The target is a DUF3768 domain-containing protein from Roseobacteraceae, and the sequence used here may be a single domain of it. The binding site combines a largely nonpolar helical surface, a neighboring strand, and loops that carry polar and charged side chains.

Target sequence: MAQSDFILTEEEQDAARIGQIAAQNDAFRTSGGQDRVVKGQLVMTRGVAALSPDVIGMLVQRLVTFDDFTEENDPYGDHCFGVIRFCEAGTEHRFFWKIDLFDVAYQFGSEDAANAEVTRRVLTLMLPEEY

The binder is a 125-residue nanobody. Both chains are numbered sequentially, so positions do not follow an antibody numbering scheme.

Starting nanobody: QVQLQESGGGLVQAGGSLRLSCAASGGIFKFFTMGWFRQAPGKEREFVAASNASGDSTYYADSVRGRFTISRDNAKNTVYLEMNSLKPEDTAVYYCAAGLGSPETVYGEETYYFWGQGTQVTVSS

Computed backbone of the complex, before any changes:
């Protein structure tokens, strides 16, 4: 039976849409906000901006290479949140990043999150206590 | 915290050239968009030029395009502004800035989280 002959089920349509959003979130994040199609802003909180240069550099590097999506942190599979962990002197430190999706004026939520033409992203690097 | 230190300002006659330098702290320089802004007396601070992290995309205000060149040396954690064909209207305090930007946002001050103290450039007629 050829599946290409049928309209996608509601569940298949939802999964495809989530996959499109995730791919666009990945393109924005891994390009460091420089993607030509998926547009937006990268920002850091005051708490992150106050960290040492070495820590900030490590965070940005791990942000753009991040692939540690878990069911706990990414339950919908849309790649809009992640936890960056690293150990220093026996202490584990945690940092969060998240992507919020807006309309082109950054005033309201996106009208169609899977359509990059009408969506603008804001990726925020933050301390856990700033979430 | 990231610290930025400008140098290379001074007095120059119209038509002359100057090269500004901005040294950035630590190994994080290679991840930042670097920008130059300027503020003349009695005016708002305005965008001059920016370079993305890799240095392969550069951006200029229309008033300086073709006369100013931004470049960066990631091994030295330094960004440069080469200023040629200087005019009296280029007289200003020039600020180095670092931030996380995109092609759409590099022109706005809000993209830049770290700022230098500024260096004076004076162009005499």
């Amino acid at each position: 039976m050829a599946q290409s002959d049928f309209i996608l089920t509601e569940e298949e349509q939802d999964a495809a849409r989530i996959g499109q959003i995730a791919a666009q979130n990945d393109a924005f994040r891994t390009s460091g906000g420089q993607d030509r199609v998926v547009k937006g802003q990268l920002v850091m909180t005051r708490g992150v901006a106050a960290l040492s240069p070495d820590v900030i550099g490590m965070l940005v590097q791990r942000l753009v290479t991040f692939d540690d999506f878990t069911e706990e942190n990414d339950p919908y599979g849309d790649h809009c949140f992640g936890v960056i962990r690293f150990c220093e002197a026996g202490t584990e430190h945690r940092f969060f990043w998240k992507i919020d999706l807006f309309d082109v004026a950054y005033q309201f939520g996106s009208e169609d999150a899977a359509n990059a033409e009408v969506t603008r992203r804001v990726l925020t690097l933050m301390l856990p206590e700033e979430y | 915290q990231v610290q930025l230190q400008e140098s290379g300002g001074g007095l120059v006659q119209a038509g002359g050239s100057l090269r500004l330098s901005c040294a950035a702290s630590g190994g994080i320089f290679k991840f930042f968009t670097m920008g130059w802004f300027r503020q003349a007396p009695g005016k708002e601070r305005e965008f001059v030029a920016a370079s993305n992290a890799s240095g392969d995309s550069t951006y200029y205000a229309d008033s300086v395009r073709g006369r100013f060149t931004i470049s960066r040396d990631n091994a030295k954690n330094t960004v440069y502004l080469e200023m040629n064909s200087l005019k009296p209207e280029d007289t200003a305090v020039y600020y180095c800035a670092a931030g996380l930007g995109s092609p759409e946002t590099v022109y706005g001050e809000e993209t830049y989280y770290f700022w230098g103290q500024g260096t004076q450039v004076t162009v005499s007629s």

All structures here are models, and every effect on binding is predicted from them, not measured. Each mutant is made from, and compared with, the best design up to that point, called the parent. Changes are always in the nanobody.

## Tyr59Arg

With Tyr59Arg in CDR2, computed binding goes down. The tyrosine only grazes target Gln34, and arginine finds no lasting partner. Nanobody Phe31 also loses contact with target Gln61. The added positive charge may be unwelcome near the site's basic residues, but the contacts do not establish this.

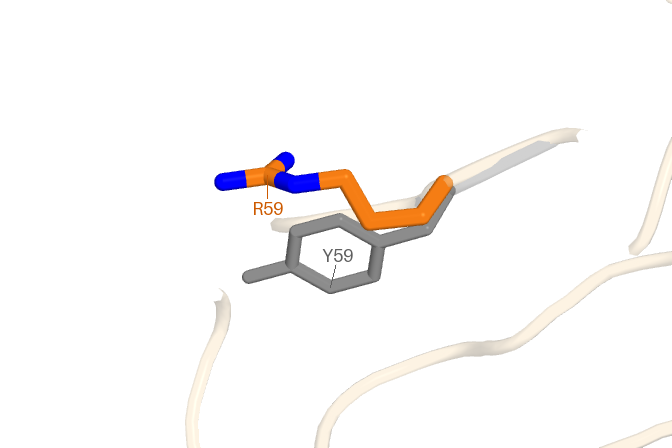
Tyr59Arg, with the old binder laid onto the new pose and no target residue near enough to draw; close-ups show old side chains in gray, new in orange and target residues in blue. The close-ups each come from a single predicted structure, whose polar contacts are dashed; the text follows the consensus of the predictions, so the two can differ.

## Leu100Tyr

Leu100Tyr in CDR3 sends computed binding sharply down. The leucine rests against target Leu42 and Met44, while the mutant cannot be placed reliably on the target. A large ring with a polar tip probably fits this nonpolar patch poorly.

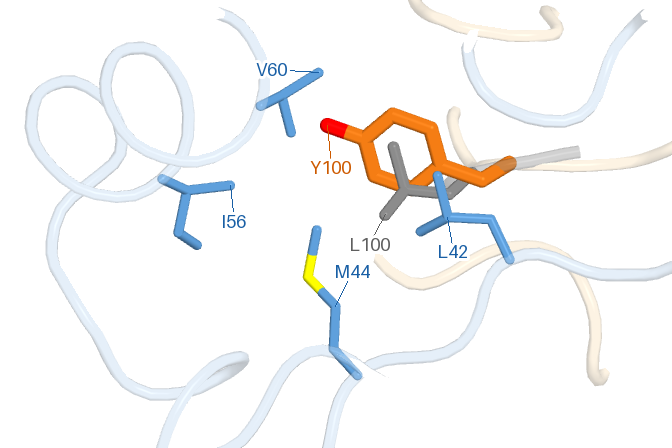
Leu100Tyr with target Leu42, Met44, Ile56 and Val60.

## Ser57Asp + Pro103Asp + Tyr113Gln

Computed binding goes up with Ser57Asp + Pro103Asp + Tyr113Gln, and this mutant becomes the parent. In CDR2, Ser57 has no lasting contact, whereas Asp57 forms a salt bridge with target Arg36. In CDR3, Asp103 only brushes target Gln34, where the proline sat snugly. Gln113 stays against target Met44, though in this model it lacks the tyrosine's contact with Val43 and hydrogen bond to the Met44 backbone. The new charge pair is a plausible benefit, but this mutant cannot separate the three changes.

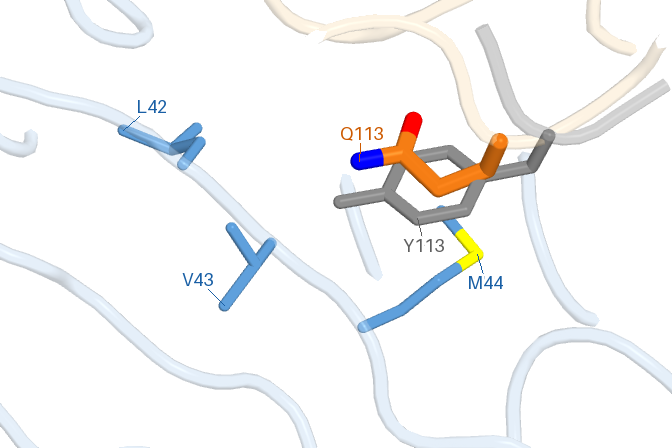
Tyr113Gln with target Leu42, Val43 and Met44.

## Gly27Asp

Gly27Asp in CDR1 leaves computed binding about level. The glycine skims target Pro53 and Asp54, and the aspartate engages nothing consistently. Backbone hydrogen bonds to target Gly33 and Gln34 rearrange elsewhere without net benefit, and the parent is kept.

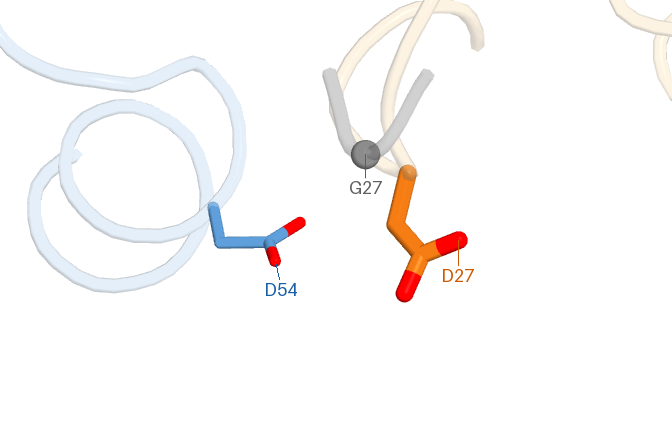
Gly27Asp beside target Asp54.

## Asp57Glu

Computed binding holds steady with Asp57Glu. The longer acid keeps the salt bridge to target Arg36 and also lies against that side chain, while nanobody Leu100 gains a backbone hydrogen bond with target Leu42. The flexible arginine seems to accept either length. Asp57 stays.

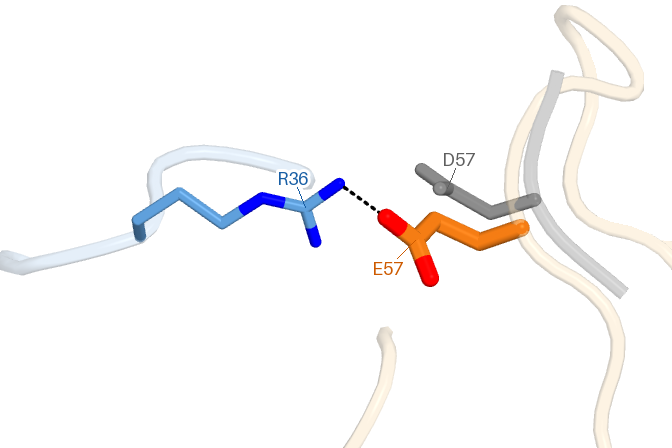
Asp57Glu with target Arg36.

## Phe31Leu + Leu100Ile + Glu104Lys

For Phe31Leu + Leu100Ile + Glu104Lys, computed binding goes far down, and modelling yields no trustworthy arrangement. In the parent, Phe31 of CDR1 covers target Gly57, Val60 and Gln61, and Leu100 meets target Leu42 and Met44. Glu104 of CDR3 lies against target Lys39 and forms a salt bridge with Arg120. Lysine there would face like charges, and the other changes reshape nonpolar contacts, so any of them could be responsible.

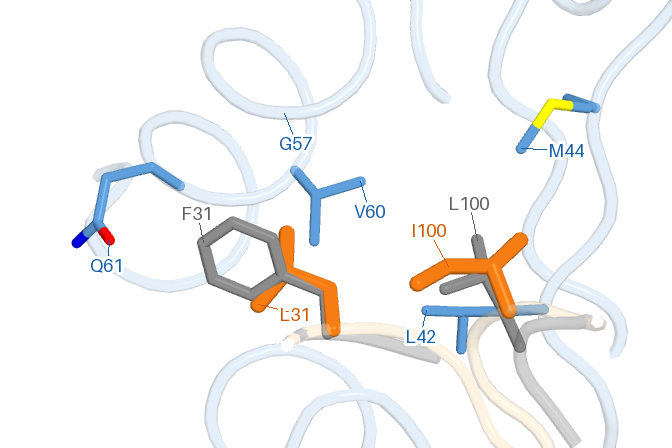
Phe31Leu + Leu100Ile laid onto the parent's pose, with target Leu42, Met44, Gly57, Val60 and Gln61.

## Asn52Asp

Asn52Asp in CDR2 makes little difference to computed binding and is not kept. Both side chains make only glancing contact with target Gln34. Unlike the acids at position 57, this one finds no positive partner.

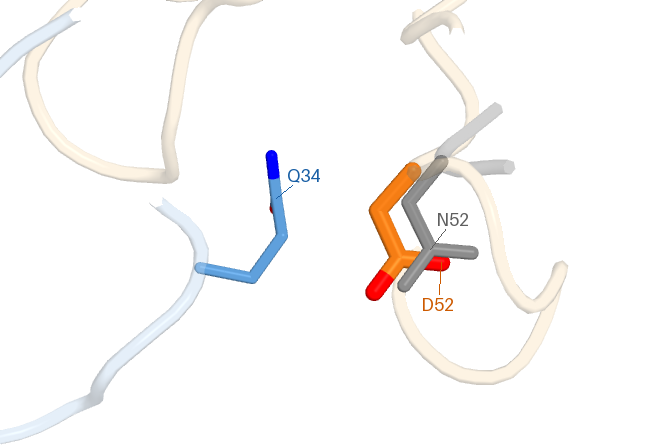
Asn52Asp near target Gln34.

## Ser102Thr

After Ser102Thr in CDR3, computed binding is essentially unchanged. Threonine preserves the serine's hydrogen bond to the backbone of target Gly40 and adds contact with Gly33, while nanobody Gln113 gains a hydrogen bond to the target Met44 backbone. There appears to be room for a methyl group beside the hydroxyl. The parent keeps serine.

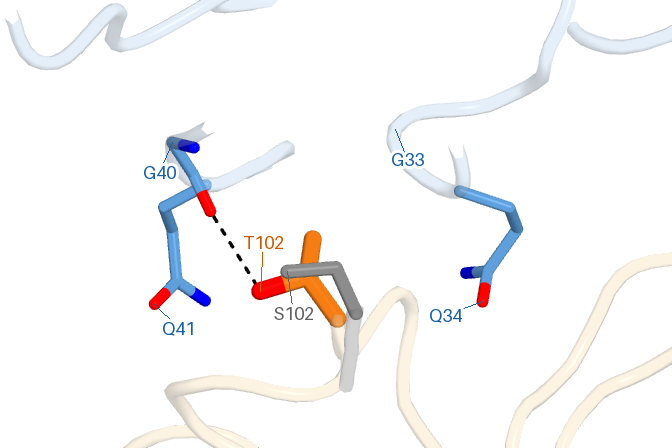
Ser102Thr with target Gly33, Gln34, Gly40 and Gln41.

## Ser102Gln

Ser102Gln takes computed binding steeply down. Glutamine bonds to the backbone of target Gly33 instead of Gly40, and the nanobody moves on the target. Its Gly101 loses a hydrogen bond to target Gln34, and its Glu104 loses both the Lys39 contact and the Arg120 salt bridge. The longer side chain probably stops CDR3 from seating closely.

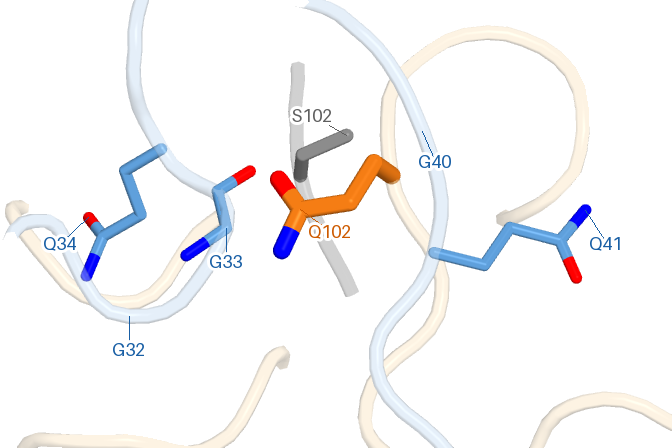
Ser102Gln with target Gly32, Gly33, Gln34, Gly40 and Gln41.

## Glu104Asp

Glu104Asp brings computed binding up and is carried forward. The shorter acid retains the target Lys39 contact and the Arg120 salt bridge, though it no longer lies along the arginine. Nanobody Leu100 and Ser102 gain backbone hydrogen bonds with target Leu42 and Gly33, respectively, and nanobody Thr33 gains a hydrogen bond to Gln34. Leu100 gives up its contact with target Met44. Aspartate may let the loop settle closer while preserving the charge pair.

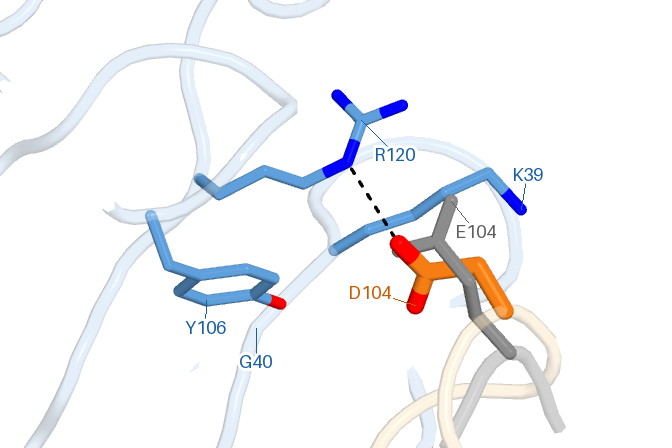
Glu104Asp with target Lys39, Gly40, Tyr106 and Arg120.

## Gln113Tyr

Computed binding goes down heavily with Gln113Tyr, which restores the starting residue. In this parent, glutamine touches target Val43 and Met44 and hydrogen bonds to the Met44 backbone. Tyrosine keeps only the nonpolar Met44 contact. Nanobody Phe114 reaches target Ile56, but backbone hydrogen bonds from Gln1, Leu100 and Ser102 to target Leu51, Leu42 and Gly33 disappear. The ring made that Met44 hydrogen bond in the starting design, so it may simply be too bulky for the way the loop now sits.

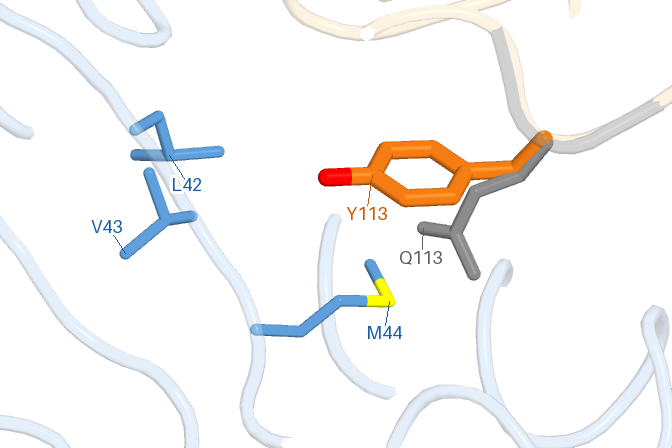
Gln113Tyr, with the old binder laid onto the new pose, near target Leu42, Val43 and Met44.

## Ser102Arg

With Ser102Arg, computed binding goes a long way down. The serine is hydrogen bonded to the backbone at target Gly33 and Gly40 and touches Lys39, whereas arginine lies against Gln41 and the nanobody is displaced. Some nonpolar contacts form, but nanobody Asp103 loses its salt bridge with target Lys39, and hydrogen bonds to Gln34 and Leu42 break. As with glutamine, length is the likely problem, perhaps worsened by positive charge.

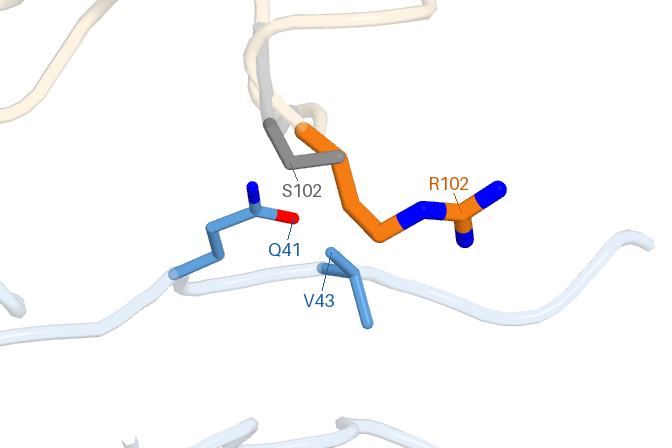
Ser102Arg, with the old binder laid onto the new pose, near target Gln41 and Val43.

## Thr105Val

Computed binding goes up with Thr105Val in CDR3, giving a new parent. Threonine touches target Gln41 and Tyr106, while valine rests on Tyr106 alone. Nanobody Asp104 gains a hydrogen bond to that tyrosine and Ile28 gains contact with target Pro53, though Thr33 loses its bond to target Gln34. Swapping a hydroxyl for a methyl plausibly suits the aromatic neighbor.

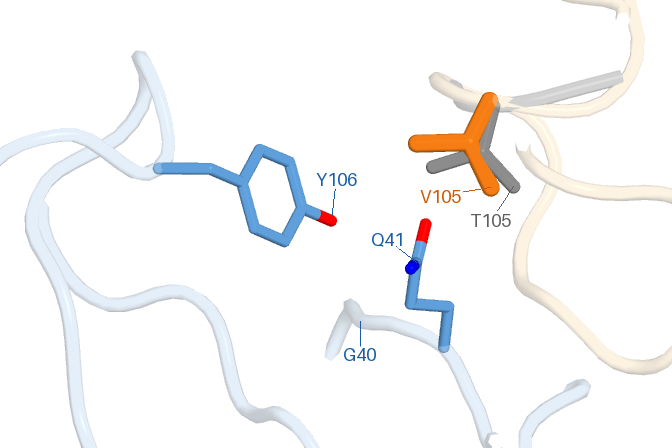
Thr105Val with target Gly40, Gln41 and Tyr106.

## Phe31Ile

Phe31Ile drives computed binding far down. Isoleucine keeps the backbone hydrogen bond to target Gln34 and the contact with Val60, but misses Gln61. A flat ring probably covers this helix better than a shorter, branched side chain, although the contact difference is small for so large a drop.

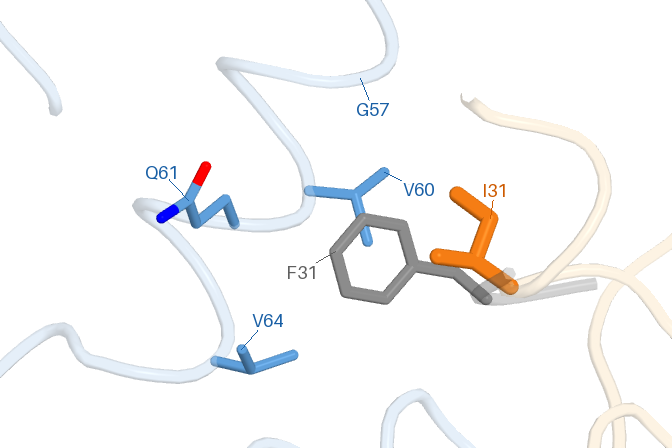
Phe31Ile with target Gly57, Val60, Gln61 and Val64.

## Val105Leu

Val105Leu barely moves computed binding. Leucine keeps the target Tyr106 contact and also reaches Gln41. Nanobody Thr33 regains its hydrogen bond to target Gln34, while Val2 and Ile28 lose touch with target Pro53. These effects may cancel, and valine stays.

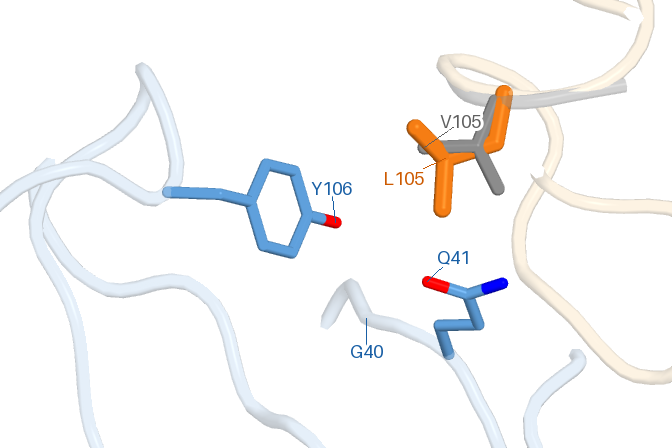
Val105Leu with target Gly40, Gln41 and Tyr106.

## Val105Ile

Computed binding is about the same with Val105Ile, so the parent stands. Isoleucine leans on target Gln41 instead of Tyr106, and CDR1 trades contact with target Pro53 for more around Val60 and Val64. This suggests that nonpolar character at position 105 matters more than touching the tyrosine itself.

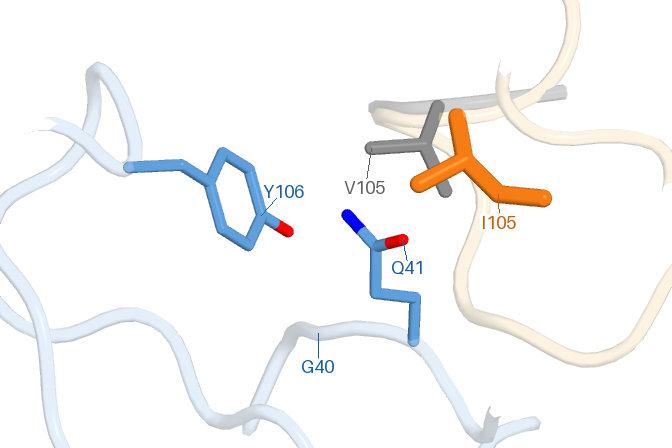
Val105Ile with target Gly40, Gln41 and Tyr106.

## Asn52Leu + Thr111His + Phe114Tyr

Asn52Leu + Thr111His + Phe114Tyr moves computed binding down. Leu52 sits more firmly against target Gln34 than the asparagine does, and His111 in CDR3 turns a faint contact with target Gln41 into a hydrogen bond. However, Tyr114 keeps only target Met44, where phenylalanine also reaches Ala49, and nanobody Ile28 leaves target Pro53. Lost nonpolar contact may outweigh the gains, but no single change can be blamed.

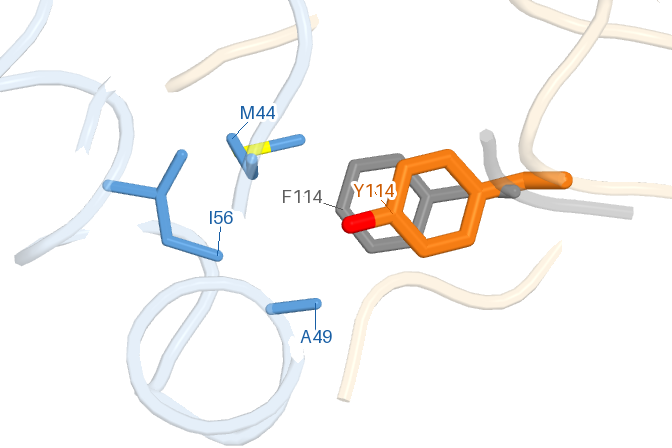
Phe114Tyr with target Met44, Ala49 and Ile56.

## Thr33Ile + Ser102Gly + Gln113Tyr

Computed binding goes sharply down with Thr33Ile + Ser102Gly + Gln113Tyr. Ile33 in CDR1 presses closer to target Gln34 than the threonine does. Gly102, however, loses the serine's hydrogen bonds to target Gly33 and Gly40, and Tyr113 touches target Val43 and Met44 without the glutamine's hydrogen bond. The nanobody's contacts with target Pro53 and the Leu42 backbone also go. Gln113Tyr was very costly alone, so the glycine's share is unclear.

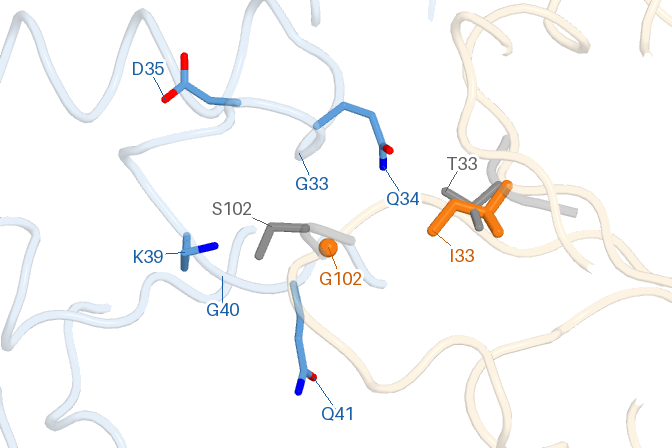
Ser102Gly + Thr33Ile with target Gly33, Gln34, Lys39, Gly40 and Gln41.

## What the predictions favor

The best design carries Ser57Asp + Pro103Asp + Glu104Asp + Thr105Val + Tyr113Gln. Its computed binding is far above that of the starting nanobody, and its interface is modelled with confidence.

Final nanobody: QVQLQESGGGLVQAGGSLRLSCAASGGIFKFFTMGWFRQAPGKEREFVAASNASGDDTYYADSVRGRFTISRDNAKNTVYLEMNSLKPEDTAVYYCAAGLGSDDVVYGEETYQFWGQGTQVTVSS

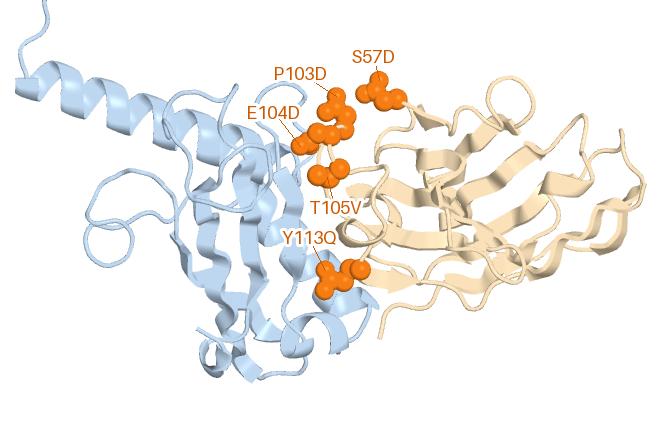
The final complex, with the target in pale blue, the nanobody in pale orange and side chains that differ from the start as orange spheres.

The predictions favor acids facing the target's basic residues: Asp or Glu at nanobody position 57 for Arg36, and Asp over Glu at 104 for Arg120. Asp103 pairs with target Lys39, although it is never tested alone.

Along the target's strand and adjoining loop, the models prefer side chains that let CDR3 hydrogen bond to the backbone. That means Leu100 against target Leu42, Ser or Thr at 102 by target Gly40, and Gln113 at target Met44. On the helical surface, Phe31 covers target Val60 and Gln61, with Ile28 at target Pro53 and Ile56 and Phe114 at target Met44 and Ala49. Position 105 does best with Val, Leu or Ile.

The predictions argue against tyrosine at 100 or 113, long side chains at 102, isoleucine at 31 and arginine at 59. Lysine at 104 is also suspect, though it appears only in combination. Extra acids with no charged partner, as at 27 and 52, bring no computed gain.